# Mutational analysis of a minibinder interface

The target is the pyridoxamine 5'-phosphate oxidase putative domain-containing protein from a Chloroflexota bacterium.

Target sequence: MPMILPDEVKDRVNGALDEGFPLVLMAVSADAQPVVSFRGSAQTYGDDALAVWVRGEPSSTLEAITQNPSVAMTYTNMPARKFFIFRGQAAVTTDQQQRDAIWEGQHDLEKSRDMERQGTAVIIRLDSVQGSGVNMTRD

Starting binder sequence: MDEIYKFLKEDSGDPDEKLEALAEIALKALAASRYFDEEEIEEAKKRFPSPAAQELFEALVKLFRKFAFVDTDAEFTLEEIAEQV

The predicted pose of the binder on its target:
Amino acid sequence: MPMILPDEVKDRVNGALDEGFPLVLMAVSADAQPVVSFRGSAQTYGDDALAVWVRGEPSSTLEAITQNPSVAMTYTNMPARKFFIFRGQAAVTTDQQQRDAIWEGQHDLEKSRDMERQGTAVIIRLDSVQGSGVNMTRD
Amino acid sequence: MDEIYKFLKEDSGDPDEKLEALAEIALKALAASRYFDEEEIEEAKKRFPSPAAQELFEALVKLFRKFAFVDTDAEFTLEEIAEQV
């Protein structure tokens, strides 16, 4: 089955910060240690990826994905009883068009935290999505 | 020895298994951090079958309560997670 995110999943991801539930990103460092982070900037990127905008330097998340691109992200909305776990491969992009799209795709609160666009754009190419009636794996 | 450190430092050579386990615990911890009182958190914690998973769940609930709506880009290392329990 091709990886094409259902519209509801896209809407949930893109609306998560307004719901008060930032997505959580998990990565594994070179020393096999977990790195856990809130990603209020999480958004869909096309039909088969997510993206985040990472503020600040240094970043344990950026260090981890540079060494091991495998990540997980979680969406949680308990009142709606919707929960998703996303698995994918994360990569930093320096392409200006991709950076501009990811910065522009953020909630206004996140944009306000980096008006000079100093952060780092990360694209997470999804391998699987599971939860709340969804079970997809990339072929 | 701290069960969280033992579980998280275990070198399985398979980061996908660690990510899956961590993701499930984090998903439940975020929901609990927002919507559960202390009695409900204790009941949810007991549903995890291992001491390591129970400690990790409790630690993440405490962290998520501190930071969830203060810093929407916050990062937490193993040391910071372990300090909660």
């Amino acid at each position: 089955m091709p990886m094409i995110l259902p519209d509801e999943v896209k809407d949930r991801v893109n609306g998560a910060l307004d719901e008060g539930f930032p997505l959580v990103l998990m990565a594994v460092s070179a020393d096999a240690q977990p790195v856990v982070s809130f990603r209020g900037s999480a958004q869909t990127y096309g039909d088969d990826a997510l993206a985040v905008w990472v503020r600040g330097e240094p970043s344990s998340t950026l260090e981890a994905i540079t060494q091991n691109p495998s990540v997980a992200m979680t969406y949680t909305n308990m009142p709606a009883r919707k929960f998703f776990i996303f698995r994918g491969q994360a990569a930093v992009t320096t392409d200006q068009q991709q950076r501009d799209a990811i910065w522009e795709g953020q909630h206004d609160l996140e944009k306000s935290r980096d008006m000079e666009r100093q952060g780092t754009a990360v694209i997470i190419r999804l391998d699987s999505v599971q939860g709340s009636g969804v079970n997809m794996t990339r072929d | 020895m701290d069960e969280i450190y033992k579980f998280l430092k275990e070198d399985s050579g398979d980061p996908d298994e660690k990510l899956e386990a961590l993701a499930e615990i984090a998903l439940k911890a975020l929901a609990a951090s927002r919507y559960f009182d202390e009695e409900e958190i204790e009941e949810a914690k007991k549903r995890f079958p291992s001491p390591a998973a129970q400690e990790l769940f409790e630690a993440l609930v405490k962290l998520f309560r501190k930071f969830a709506f203060v810093d929407t880009d916050a990062e937490f290392t193993l040391e910071e997670i372990a300090e909660q329990v």

All structures and effects on binding are computed estimates, presumably reasonable but not measured.

## 1. L27I, A31I and E75R

In the starting binder, L27 rests against target T74, F83 and I85, and A31 against target M78. Binder E75 forms a salt bridge with target R39 and hydrogen bonds with target S59, S60 and T61. With all three mutated, the result is predicted to be a far looser binder, with no reliable placement on the target. Arginine at 75 plausibly repels target R39, although the isoleucines may contribute. The starting sequence remains the working design.

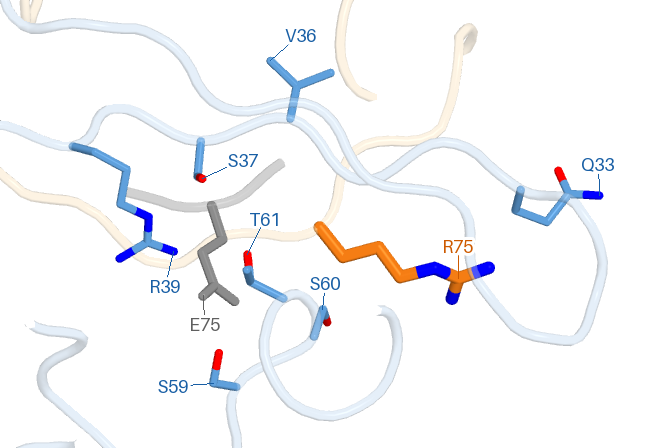
E75R, overlaid on the earlier pose near target R39, S59, S60 and T61, with the old side chain gray, the new one orange and target residues blue. Throughout, dashed lines are the polar contacts of just the one model drawn; the text counts only contacts that most of the models share.

## 2. E20K and F67M

Binder E20 pairs with target R87 and hydrogen-bonds to target Q130, while F67 touches target F38. The predicted consequence of these mutations is a loss in binding. K20 still touches target R87, and M67 still meets target F38. The lost salt bridge is a likely cause, though it is not tested alone.

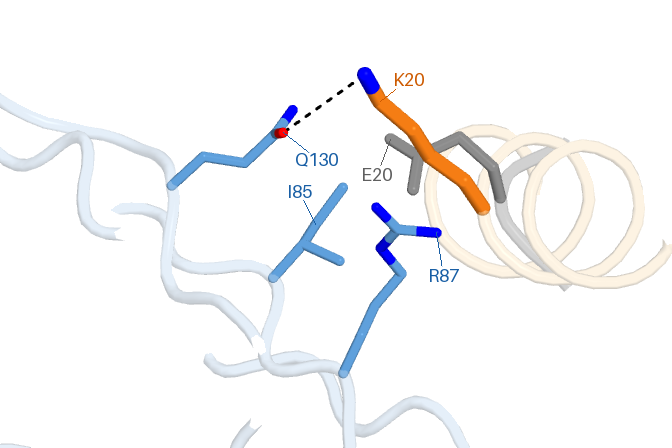
E20K beside target I85, R87 and Q130.

## 3. F76L

F76, on the binder's short strand, makes a backbone hydrogen bond with target V36 and leans on target F38. Predicted binding after F76L is far worse than that of the working design. No dependable complex emerges, which suggests that leucine is too small or the wrong shape to replace the ring.

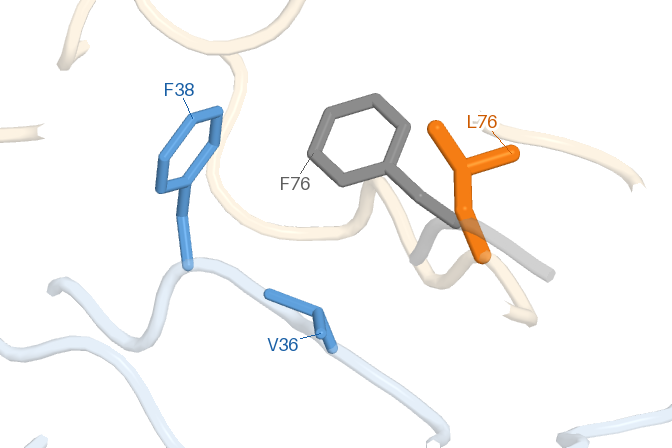
F76L with target V36 and F38.

## 4. A23M, D71M and E75R

Binder A23 touches target I85, D71 grazes target F38 and R55, and E75 pairs with target R39. For this combination, computed binding is much lower, and the binder's position is uncertain. The charge reversal shared with step 1 is again suspect, but neither methionine can be cleared.

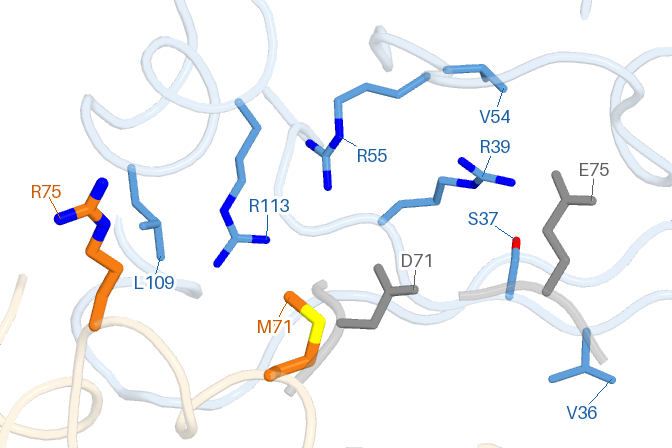
E75R and D71M, overlaid on the earlier pose near target S37, R39, R55 and R113.

## 5. P15W and D71I

Both binder positions are peripheral: P15 brushes target N68, and D71 target F38 and R55. The double mutant is predicted to be a far looser binder than the working design. W15 reaches target V28 and N68, and I71 meets target F38, but binder L19, L22 and A68 lose contact with target A27, V36 and F38, respectively. Bulk at the edges may disturb the central packing.

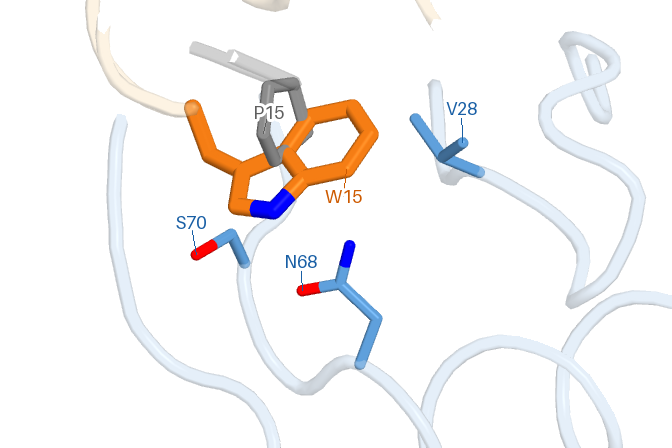
P15W near target V28, N68 and S70.

## 6. F76W

Binder F76, which lies against target F38 and pairs with the backbone of target V36, now becomes tryptophan. The modelled consequence for complex formation is a gain. W76 keeps the backbone bond and spreads across target V36, S37 and F38. Together with step 3, this suggests that the site rewards a broad aromatic surface. F76W enters the working design.

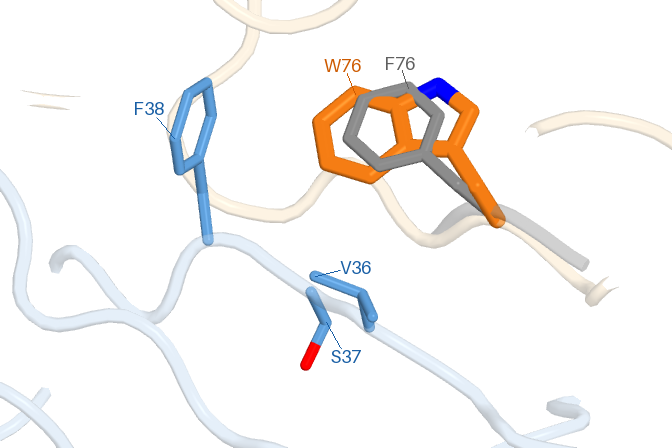
F76W with target V36, S37 and F38.

## 7. Y35L, E75Y and W76L

Binder Y35 contacts target F21, M78 and P79, E75 pairs with target R39, and W76 covers target V36 to F38. Binding after these mutations is predicted to be far worse, with no credible docked arrangement. Leucine at 76, damaging alone in step 3, may suffice to explain this.

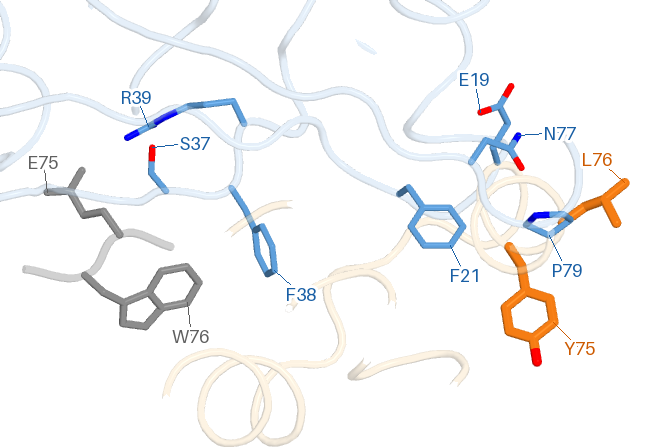
E75Y and W76L, overlaid on the earlier pose near target S37, F38 and R39.

## 8. D16N, E20D and E75T

Binder D16 and E20 both form salt bridges with target R87, while E75 engages target R39 and S59 to T61. For these mutations, expected binding is lower. D20 keeps its bridge, but N16 instead hydrogen-bonds to target S70. T75 touches target S37 and hydrogen-bonds to target R39, losing the other partners. Removing two charge pairs probably matters, though their shares cannot be separated.

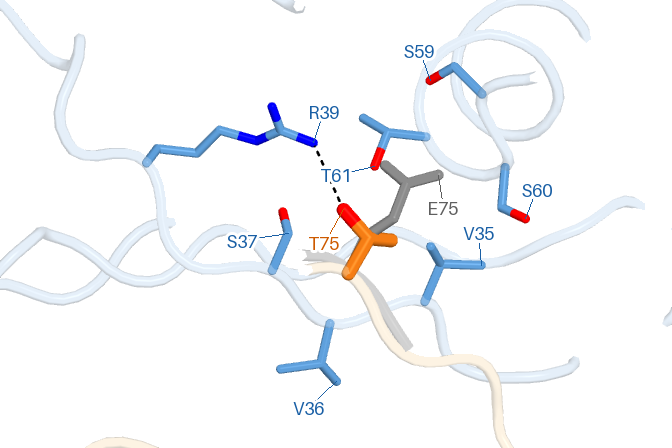
E75T with target S37, R39, S59, S60 and T61.

## 9. A23I, D71R and L78N

Binder A23 touches target I85, D71 lies near target R55 and R113, and L78 holds target P34 through both side chain and backbone. This variant is predicted to be a much looser binder than the working design. I23 contacts target M26, A72, I85 and R87, but the binder shifts, and R71 and N78 find no lasting partner. Crowding at 23, charge repulsion at 71 or lost anchoring at 78 could each contribute.

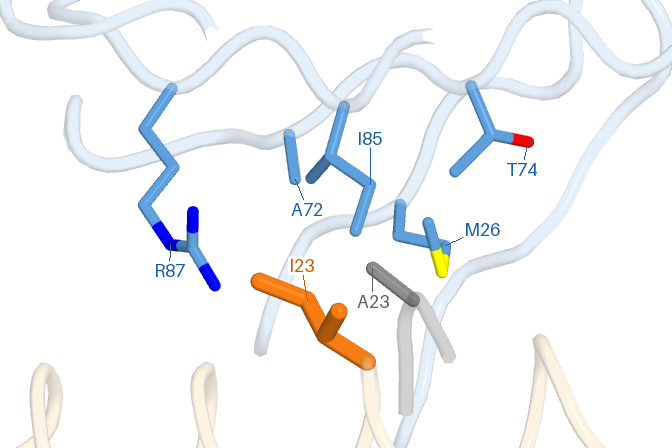
A23I among target M26, A72, I85 and R87.

## 10. A68M and T72P

Binder A68 only skims target F38. In the adjoining loop, T72 touches target L17 and hydrogen-bonds to target G40 and E110. The predicted effect on complex formation is a gain. M68 reaches target F21, while P72 keeps the backbone bond to target G40 and meets target R113. Added hydrophobic contact and a stiffer loop may outweigh the lost salt bridge between binder D73 and target R39. Both mutations are carried forward.

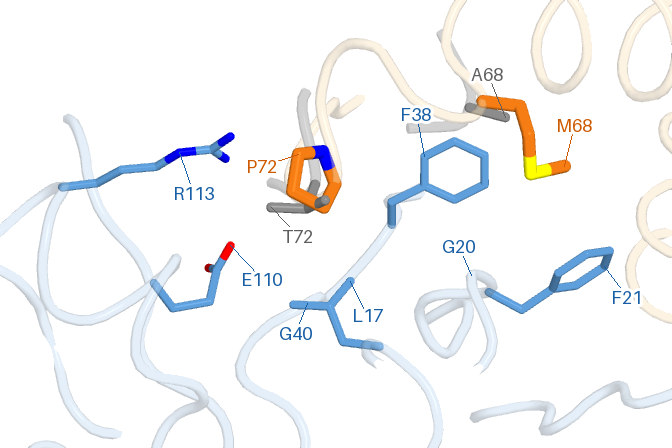
T72P and A68M with target F21, F38, G40, E110 and R113.

## 11. Y5W and L78I

Binder Y5 touches target Q33, and L78 touches target Q33 and P34. Computed binding after these mutations is about on par with that of the working design. W5 has no persistent partner, while I78 preserves leucine's contacts, including the backbone bond to target P34. The exchange at 78 appears conservative and the contact at 5 dispensable. Neither mutation is kept.

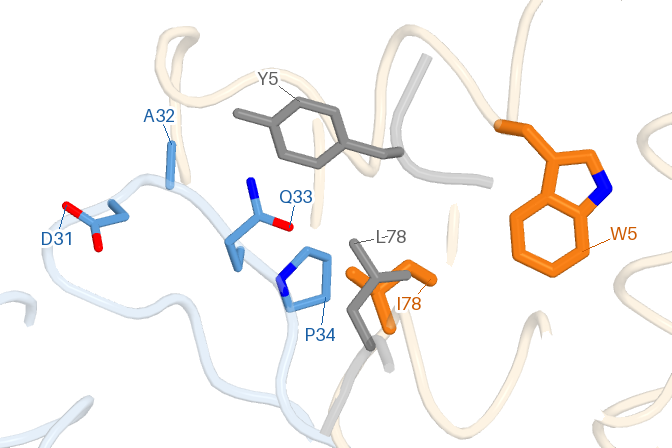
L78I and Y5W near target Q33 and P34.

## 12. L8R and R34Y

Binder L8 rests on target P34, while R34 touches target F21 and hydrogen-bonds to the backbone of target E19. For this pair, predicted binding is far lower, and no trustworthy complex is obtained. A charge at a hydrophobic contact, or a rigid ring replacing a flexible hydrogen-bond donor, could be responsible.

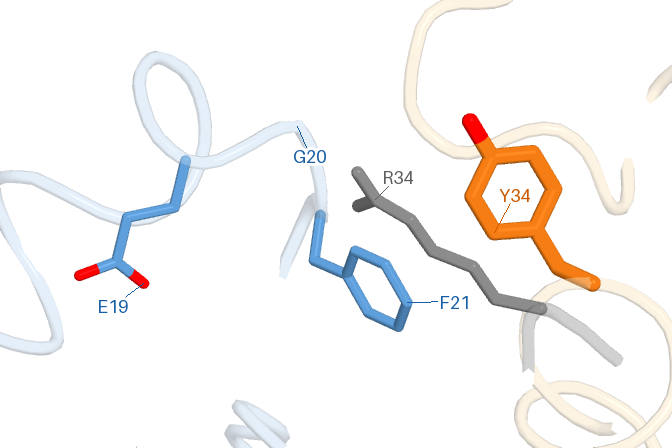
R34Y, overlaid on the earlier pose near target E19, G20 and F21.

## 13. A26V and E75R

Binder A26 sits against target M26, and E75 bonds with target R39 and S59 to T61. The resulting protein is expected to be a far looser binder, and its placement is unresolved. Valine may crowd target M26, but the recurring result with E75R points toward the charge reversal.

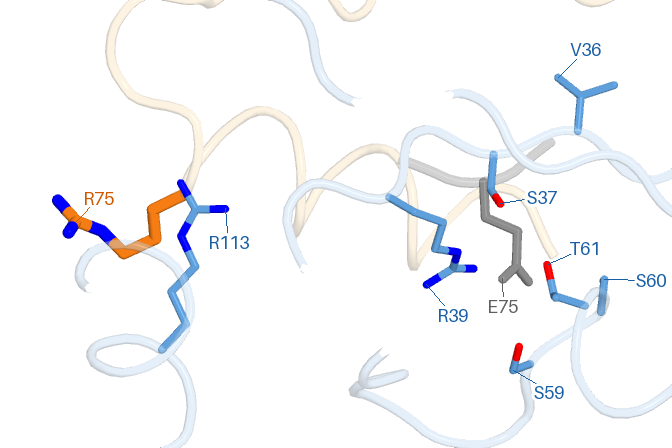
E75R, overlaid on the earlier pose near target S37, R39, S59 and T61.

## 14. E20D, Y35E and D73S

Binder E20 now only grazes target R87, Y35 covers target F21, M78 and P79, and D73 forms salt bridges with target R55 and R113. The computed consequence is a loss in binding. D20 pairs with target R87, but E35 loses target F21, and S73 trades its bridges for a hydrogen bond to target E110. The losses at 35 and 73 plausibly outweigh the new pairing.

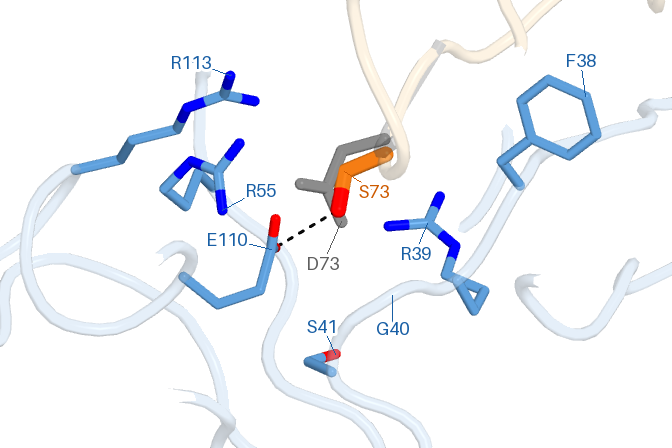
D73S with target G40, R55, E110 and R113.

## 15. K18R, L22Y and E75Q

Binder K18 brushes target A32, L22 nestles among target M26, P34 and V36, and E75 pairs with target R39. Modelled binding after these mutations is far worse, without a well-defined complex. Tyrosine may not fit the leucine's site, and glutamine lacks the charge for a salt bridge.

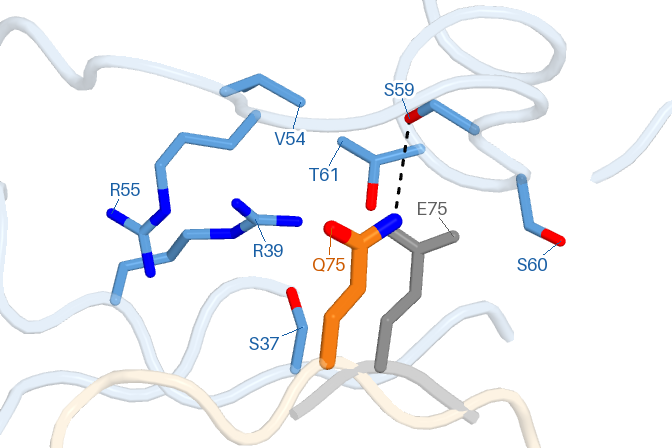
E75Q near target R39, S59, S60 and T61.

## 16. L8M and A74I

Binder L8 touches target P34, and A74 makes a backbone hydrogen bond with target F38. For these mutations, predicted binding is much lower. The binder cannot be placed reliably, so no contacts explain the result. Branched isoleucine might obstruct the backbone pairing, but position 8 also changes in step 12 and may itself be sensitive.

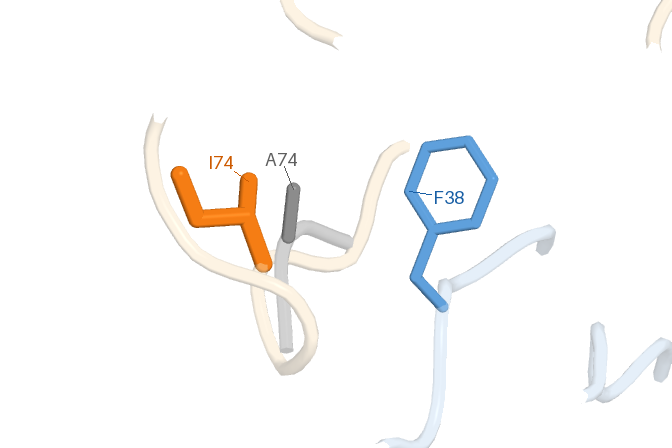
A74I beside target F38.

## 17. L30Q, R34Q and F69H

Binder L30 touches target F38 and T76, R34 contacts target E19 and F21, and F69 lies on target G20. The variant is predicted to be a tighter binder than the working design. Q30 hydrogen-bonds to target T74, T76 and the P22 backbone. Q34 retains target F21 and bonds to the backbone of target T76 and M78, while H69 stays on target G20. The glutamines probably satisfy polar groups within a largely hydrophobic surface, although no mutation is isolated. All three are kept.

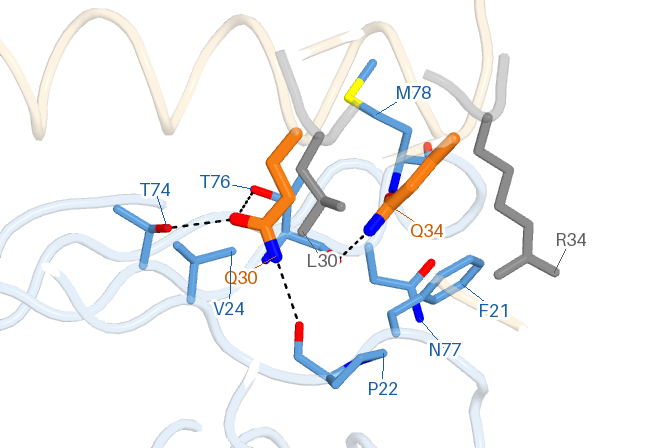
L30Q and R34Q with target F21, P22, T74, T76 and M78.

## The resulting design and the target's preferences

The best design carries L30Q, R34Q, A68M, F69H, T72P and F76W. It is predicted to bind far better than the starting sequence, with a confidently modelled interface.

Final binder sequence: MDEIYKFLKEDSGDPDEKLEALAEIALKAQAASQYFDEEEIEEAKKRFPSPAAQELFEALVKLFRKFMHVDPDAEWTLEEIAEQV

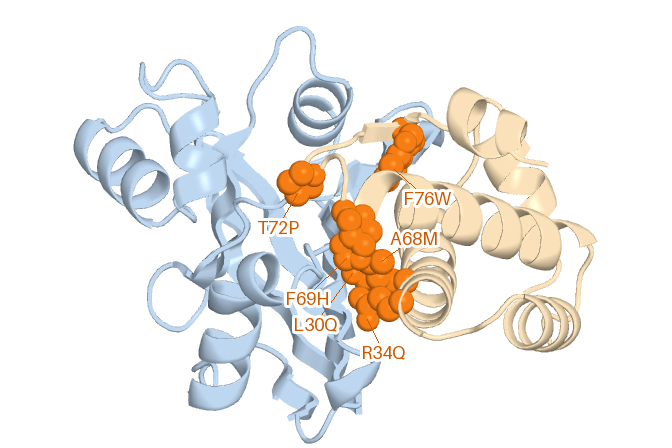
The whole final complex, with the target pale blue, the binder pale orange and side chains that differ from the start as orange spheres.

The predictions favor a binder whose residues 72 to 76 pair with the target backbone from V36 to G40. The clearest preference is for a large aromatic side chain at binder position 76, where single mutations place tryptophan above phenylalanine and leucine far below. Glutamate appears suited to binder position 75, facing target R39 and S59 to T61. Every variant replacing it fares worse, though always with other mutations present.

Around this strand, the models favor hydrophobic binder residues at 19, 22, 27, 64 and 67, covering target M26, V36, F38 and I85, and leucine or isoleucine at 78 against target P34. Binder M68 and P72 are favored as a pair, as are the hydrogen-bonding glutamines at 30 and 34 in the company of H69.

Beyond leucine at 76, the evidence on what to avoid comes from combined mutations. It argues against enlarging binder A23, A26, A74 or L22, replacing binder L8 or Y35, and adding bulk at the rim merely to gain contacts. The predictions also favor keeping the binder's acids at 20, 71, 73 and especially 75, where they face the target's arginines.